# Designing a minibinder for a Rieske iron-sulfur subunit

A loop arginine, touched by several binder side chains at once, marks this site on the cytochrome bc1 complex Rieske iron-sulfur subunit from Nocardioides. All structures and outcomes here are computed, and none is confirmed by experiment.

Target: MDCLSRRGLISAASVGVTGPLLVVDDAEAGSRALIRTNQVPVGGGVVIRNRRVVVTQPRAGRFRVFSAICTHQGCTVSHVADRRIVCPCHGSRYAITDGAVVAGPAPRPLPRRAFVVRRGRIFLT

Starting binder: QYGVYELDFIKKYKNDKDEEVIMGFPITLNVSGEEAEYIADYIIKIFKSFDPNIEMEADIKKLQ

That arginine is target Arg112, which meets binder Glu6, Asp8 and Pro26. The binder's second strand pairs with the target backbone at Phe115 and Val117, while its third forms salt bridges to target Arg62 and Asp98. Each candidate makes substitutions in the template, the best binder so far.

## Candidate 1

Problem: How do the strand substitutions D8K, F25Y and E57Q fare?

Solution: They bring a large predicted loss, with no reliable pose. Removing the acids paired with target Arg112 and Arg62 may contribute.

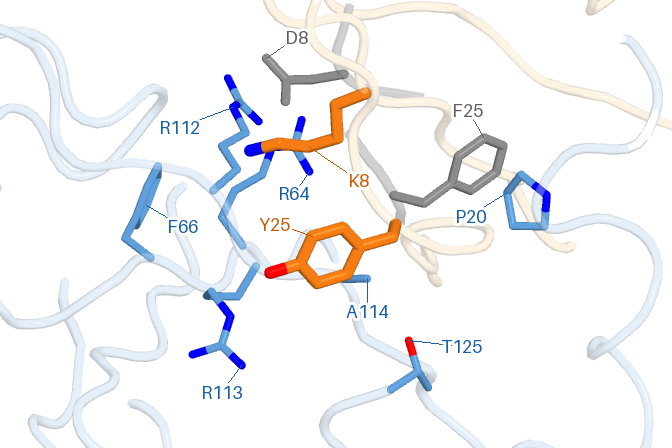
F25Y and D8K are overlaid on the template pose near target Arg112 and Ala114, with old side chains gray, new ones orange and target residues blue. Only one of the repeated predictions is pictured each time, with dashes for its possible hydrogen bonds; some don't hold up in repeat predictions, and the text doesn't count them.

## Candidate 2

Problem: What follows from the aromatic substitutions D8W, I10W and I22F?

Solution: The calculation strongly disfavors them and cannot place the binder confidently. The rings may collectively crowd target Arg112, Arg64, Phe115 and Val117, where smaller side chains rested.

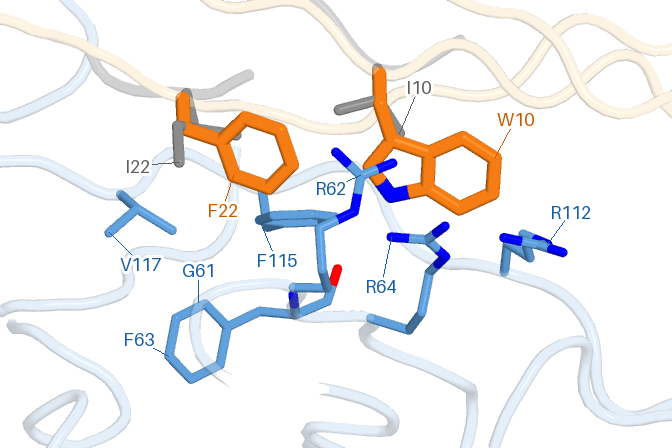
I22F and I10W are overlaid near target Arg64, Phe115 and Val117.

## Candidate 3

Problem: What does E6D, shortening a first-strand acid, do?

Solution: It is predicted to be very harmful. Binder Asp6 and Asp8 gain salt bridges to target Arg112 and Arg64 respectively, but the binder shifts and its Leu63 leaves target Pro109. The displacement may outweigh the new pairings.

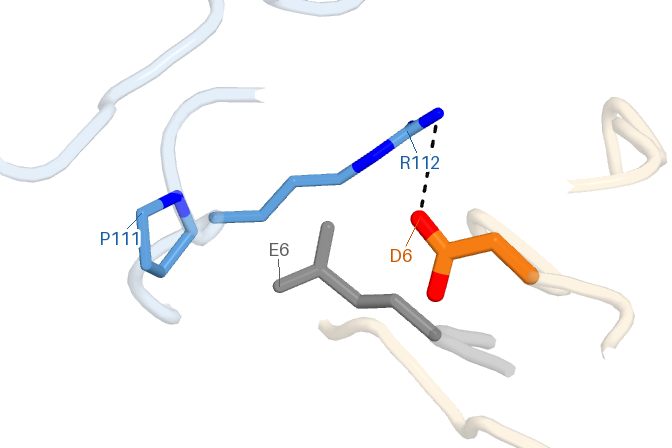
E6D appears beside target Pro111 and Arg112.

## Candidate 4

Problem: How do the strand substitutions Y13M, E20W and V21T compare?

Solution: The predicted loss is large and the pose uncertain. The original residues at most graze target Val116 to Arg118, so contacts offer little explanation.

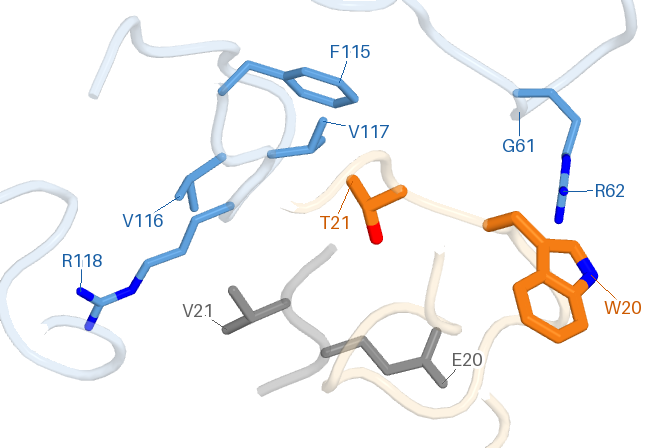
E20W and V21T are overlaid near target Val116, Val117 and Arg118.

## Candidate 5

Problem: What happens with M23R, F50I and D59E?

Solution: They give a predicted gain and become the template. Binder Arg23 rests against target Val116, which methionine only brushed. On the third strand, the longer Glu59 forms salt bridges to target Arg64 and Arg112, while helix position 50 still makes no lasting contact. Better reach plausibly helps, but no substitution is isolated.

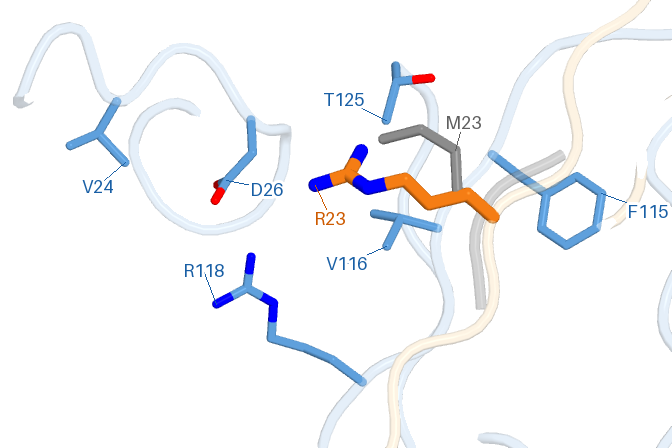
M23R appears near target Val116 and Arg118.

## Candidate 6

Problem: How does this template respond to D8Q, V21E and K61R?

Solution: A large predicted loss follows, without a dependable pose. Glutamine cannot keep the salt bridges to target Arg64 and Arg112, and K61R may disturb contacts with target Asp98 and Pro109. The causes are inseparable.

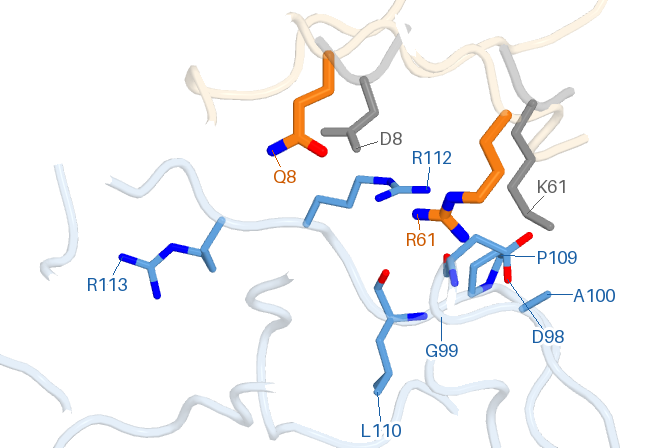
K61R and D8Q are overlaid near target Asp98, Pro109 and Arg112.

## Candidate 7

Problem: What does G24E do on the pairing strand?

Solution: It is strongly disfavored by the calculation, leaving the placement uncertain. Binder Gly24 hydrogen-bonds to the backbone of target Phe115, and a charged side chain may fit poorly beside that ring.

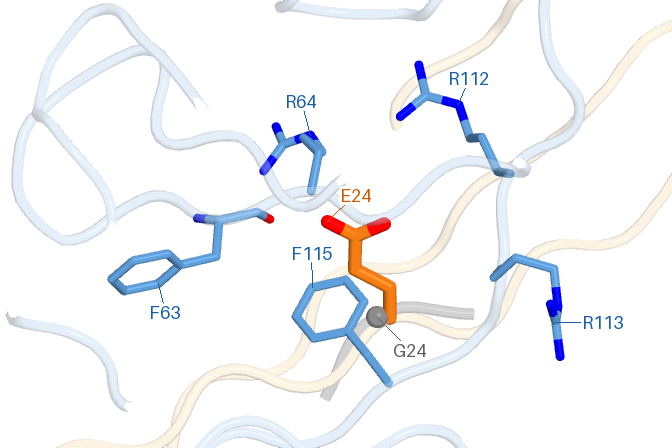
G24E is overlaid near target Arg64 and Phe115.

## Candidate 8

Problem: What results from E6L, R23V and G24Y?

Solution: The set is predicted to be harmful. Binder Tyr24 keeps the backbone bond and adds packing against target Phe115 and Val117, and binder Val23 still touches target Val116. However, binder Leu6 cannot form a salt bridge to target Arg112, the pose moves, and binder Ile10 and Ile22 lose their packing, perhaps displaced by tyrosine.

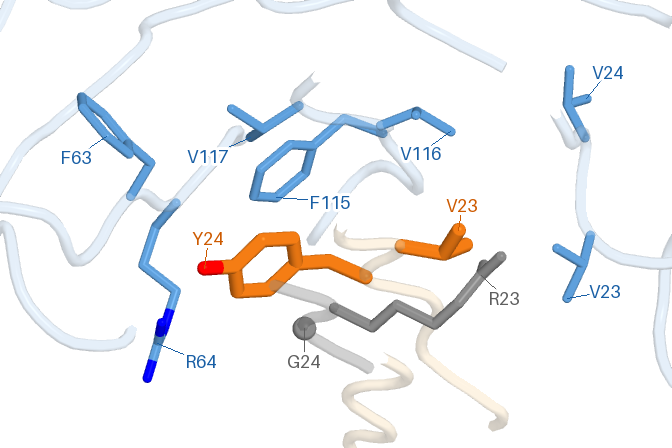
G24Y and R23V appear beside target Phe115, Val116 and Val117.

## Candidate 9

Problem: How does the helix substitution F47Y fare?

Solution: It is predicted to be harmless, and the template stays. The pose shifts and tyrosine meets target Leu21, whereas phenylalanine had no stable contact, but no advantage results.

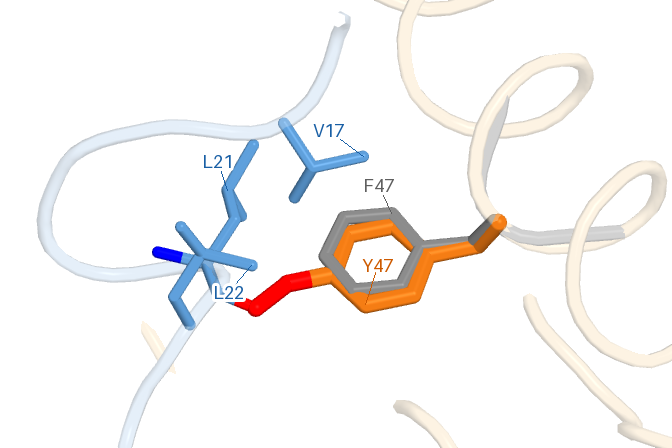
F47Y appears near target Leu21, with the template overlaid on the new pose.

## Candidate 10

Problem: What do the strand substitutions P26I, E57H and K61V do?

Solution: They cause a large predicted loss, and no trustworthy pose emerges. The salt-bridge partners of target Arg62 and Asp98 disappear, as does the proline against target Arg112 and Ala114. Any of these could matter.

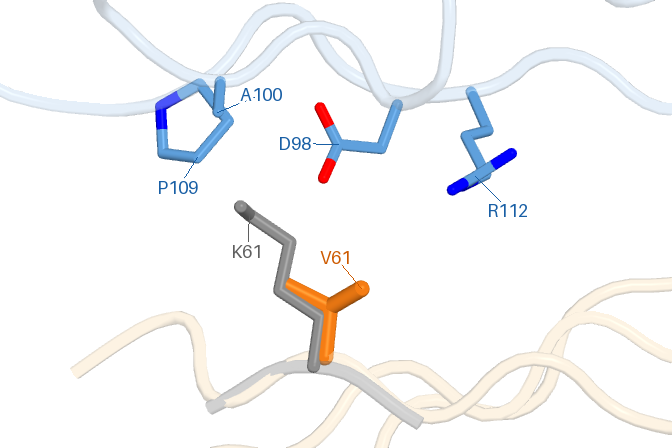
K61V is overlaid near target Asp98 and Pro109.

## Candidate 11

Problem: What is the effect of I22V on the pairing strand?

Solution: The calculation is indifferent, so the template stands. Valine, also beta-branched, preserves the backbone bond and packing with target Val117, although binder Lys61 slips off target Pro109.

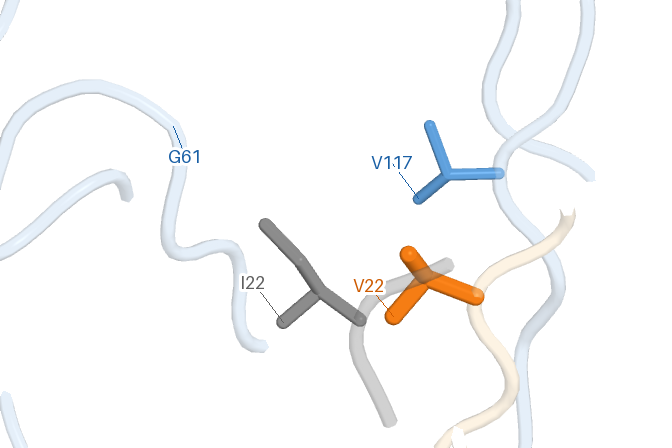
I22V appears beside target Val117.

## Candidate 12

Problem: How does E6D behave in the current template?

Solution: Here it is predicted to be harmless, though it is not kept. Aspartate retains the salt bridge to target Arg112 without the packing. Binder Glu59 loses its salt bridges, and binder Ile22 its packing. The contrast with candidate 3 suggests that the surrounding sequence matters.

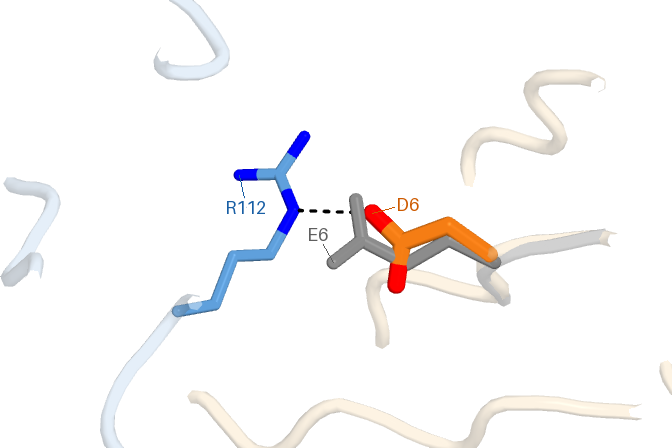
E6D appears beside target Arg112, with the template overlaid on the new pose.

## Candidate 13

Problem: What follows from V21F, R23F and E57M?

Solution: The calculation strongly disfavors the combination and finds no convincing pose. Added bulk near target Val116, or removal of the acid facing target Arg62, could be responsible.

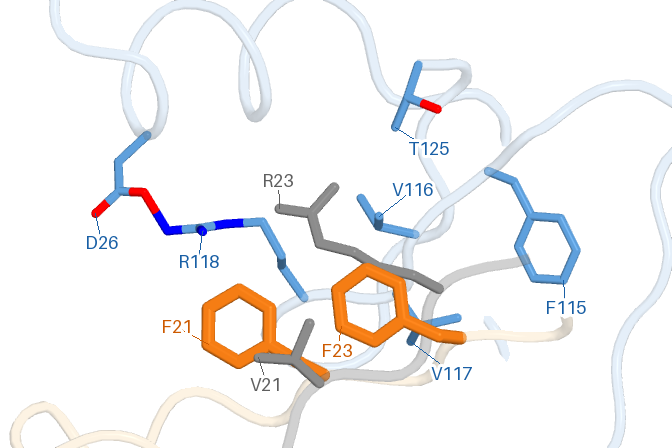
R23F and V21F appear near target Val116 and Arg118.

## Candidate 14

Problem: How does the charge reversal R23E fare?

Solution: It produces a large predicted loss. Glutamate still touches target Val116, but the binder shifts and its Lys61 leaves target Pro109. Repulsion from nearby target Asp26 is one possible cause.

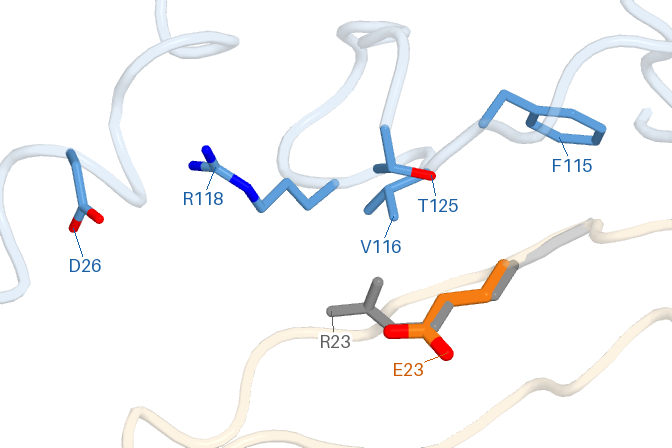
R23E appears near target Asp26 and Val116.

## Candidate 15

Problem: What does E19I do on the second strand?

Solution: It is predicted to be very harmful, with the pose in doubt. Glutamate lay against target Arg119 in a salt bridge, which may anchor this end of the strand and which isoleucine cannot form.

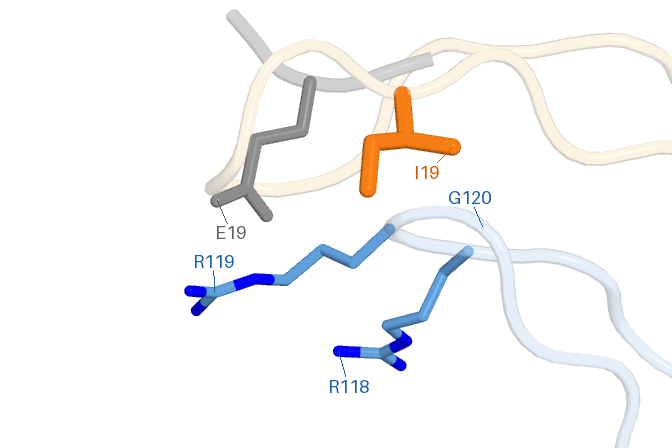
E19I is overlaid near target Arg119.

## Candidate 16

Problem: What happens with P26N on the same strand?

Solution: The predicted loss is large, and no reliable placement remains. Proline's rigid ring sat against target Arg112 and Ala114, a fit that flexible, polar asparagine probably cannot reproduce.

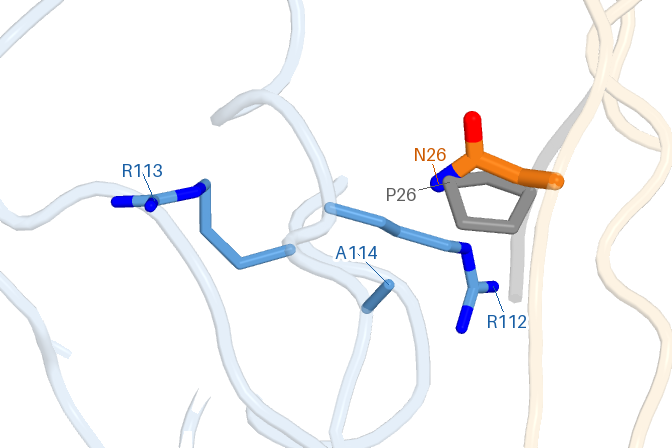
P26N is overlaid near target Arg112 and Ala114.

## Candidate 17

Problem: How does E6Q, replacing an acid with an amide, compare?

Solution: It is strongly disfavored by the calculation. Glutamine still lies against target Arg112, but the salt bridge goes and the pose moves. Since aspartate is tolerated in this template, charge seems more important than length.

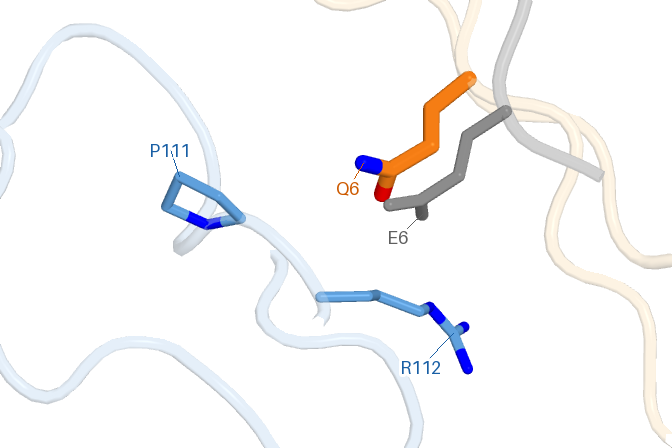
E6Q appears beside target Pro111 and Arg112.

## Candidate 18

Problem: How does D8F, replacing an acid with a ring, compare?

Solution: It brings a large predicted gain and becomes the template. Binder Phe8 gives up salt bridges to target Arg64 and Arg112 and nestles against both, as well as target Phe115. Aromatic rings can stack against arginines, and such packing plausibly outweighs binder Ile10 leaving target Phe115 and binder Lys61 leaving target Pro109. The earlier lysine, tryptophan and glutamine came with other substitutions, so they never showed that an acid is required here.

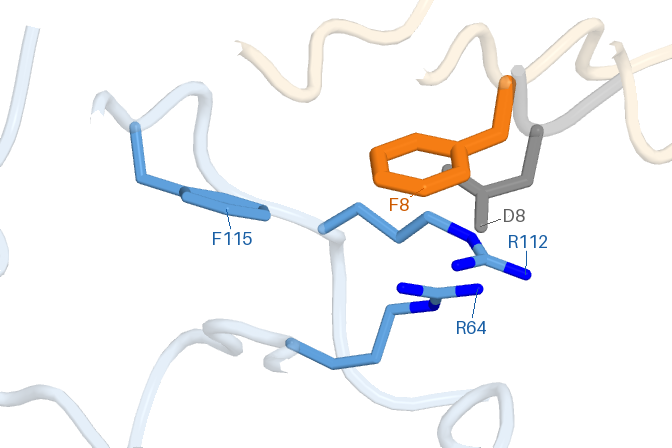
D8F appears among target Arg64, Arg112 and Phe115.

## The resulting design

Candidate 18 is the overall best. It carries D8F, M23R, F50I and D59E, with a confidently modelled interface and a large predicted gain over the start.

Final binder: QYGVYELFFIKKYKNDKDEEVIRGFPITLNVSGEEAEYIADYIIKIFKSIDPNIEMEAEIKKLQ

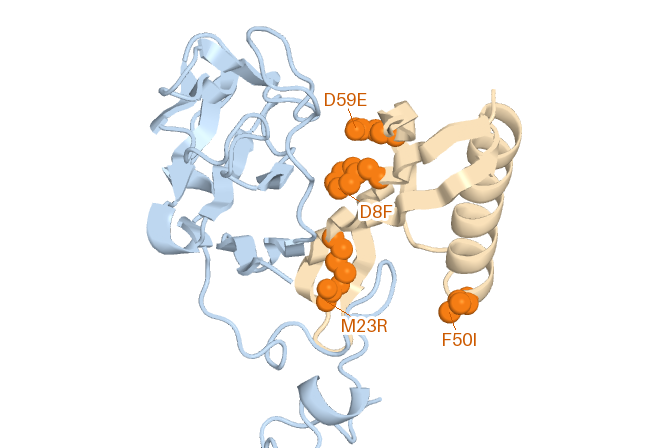
The final complex shows the target in pale blue, the binder in pale orange and the substituted side chains as orange spheres.

## What this target wants

The predictions favor strand pairing beside an arginine patch that is met by both a ring and acids. Binder Phe8 packs among target Arg64, Arg112 and Phe115, while binder Glu6 and Glu59 supply negative charge and Pro26 fits against target Arg112 and Ala114.

Along the binder's pairing strand, they favor isoleucine or valine at 22 and glycine at 24, backbone-bonded to target Val117 and Phe115. Binder Arg23 covers target Val23 and Val116, and binder Glu19 lies against target Arg119. Binder Glu57 and Lys61 complement target Arg62 and Asp98, though neither is tested alone.

The predictions argue against glutamate at binder positions 23 or 24, removing the charge at 6 or 19, and asparagine at 26. They also suggest judging each salt bridge in context, since gaining one can accompany a loss and a well-placed ring can do better than an acid.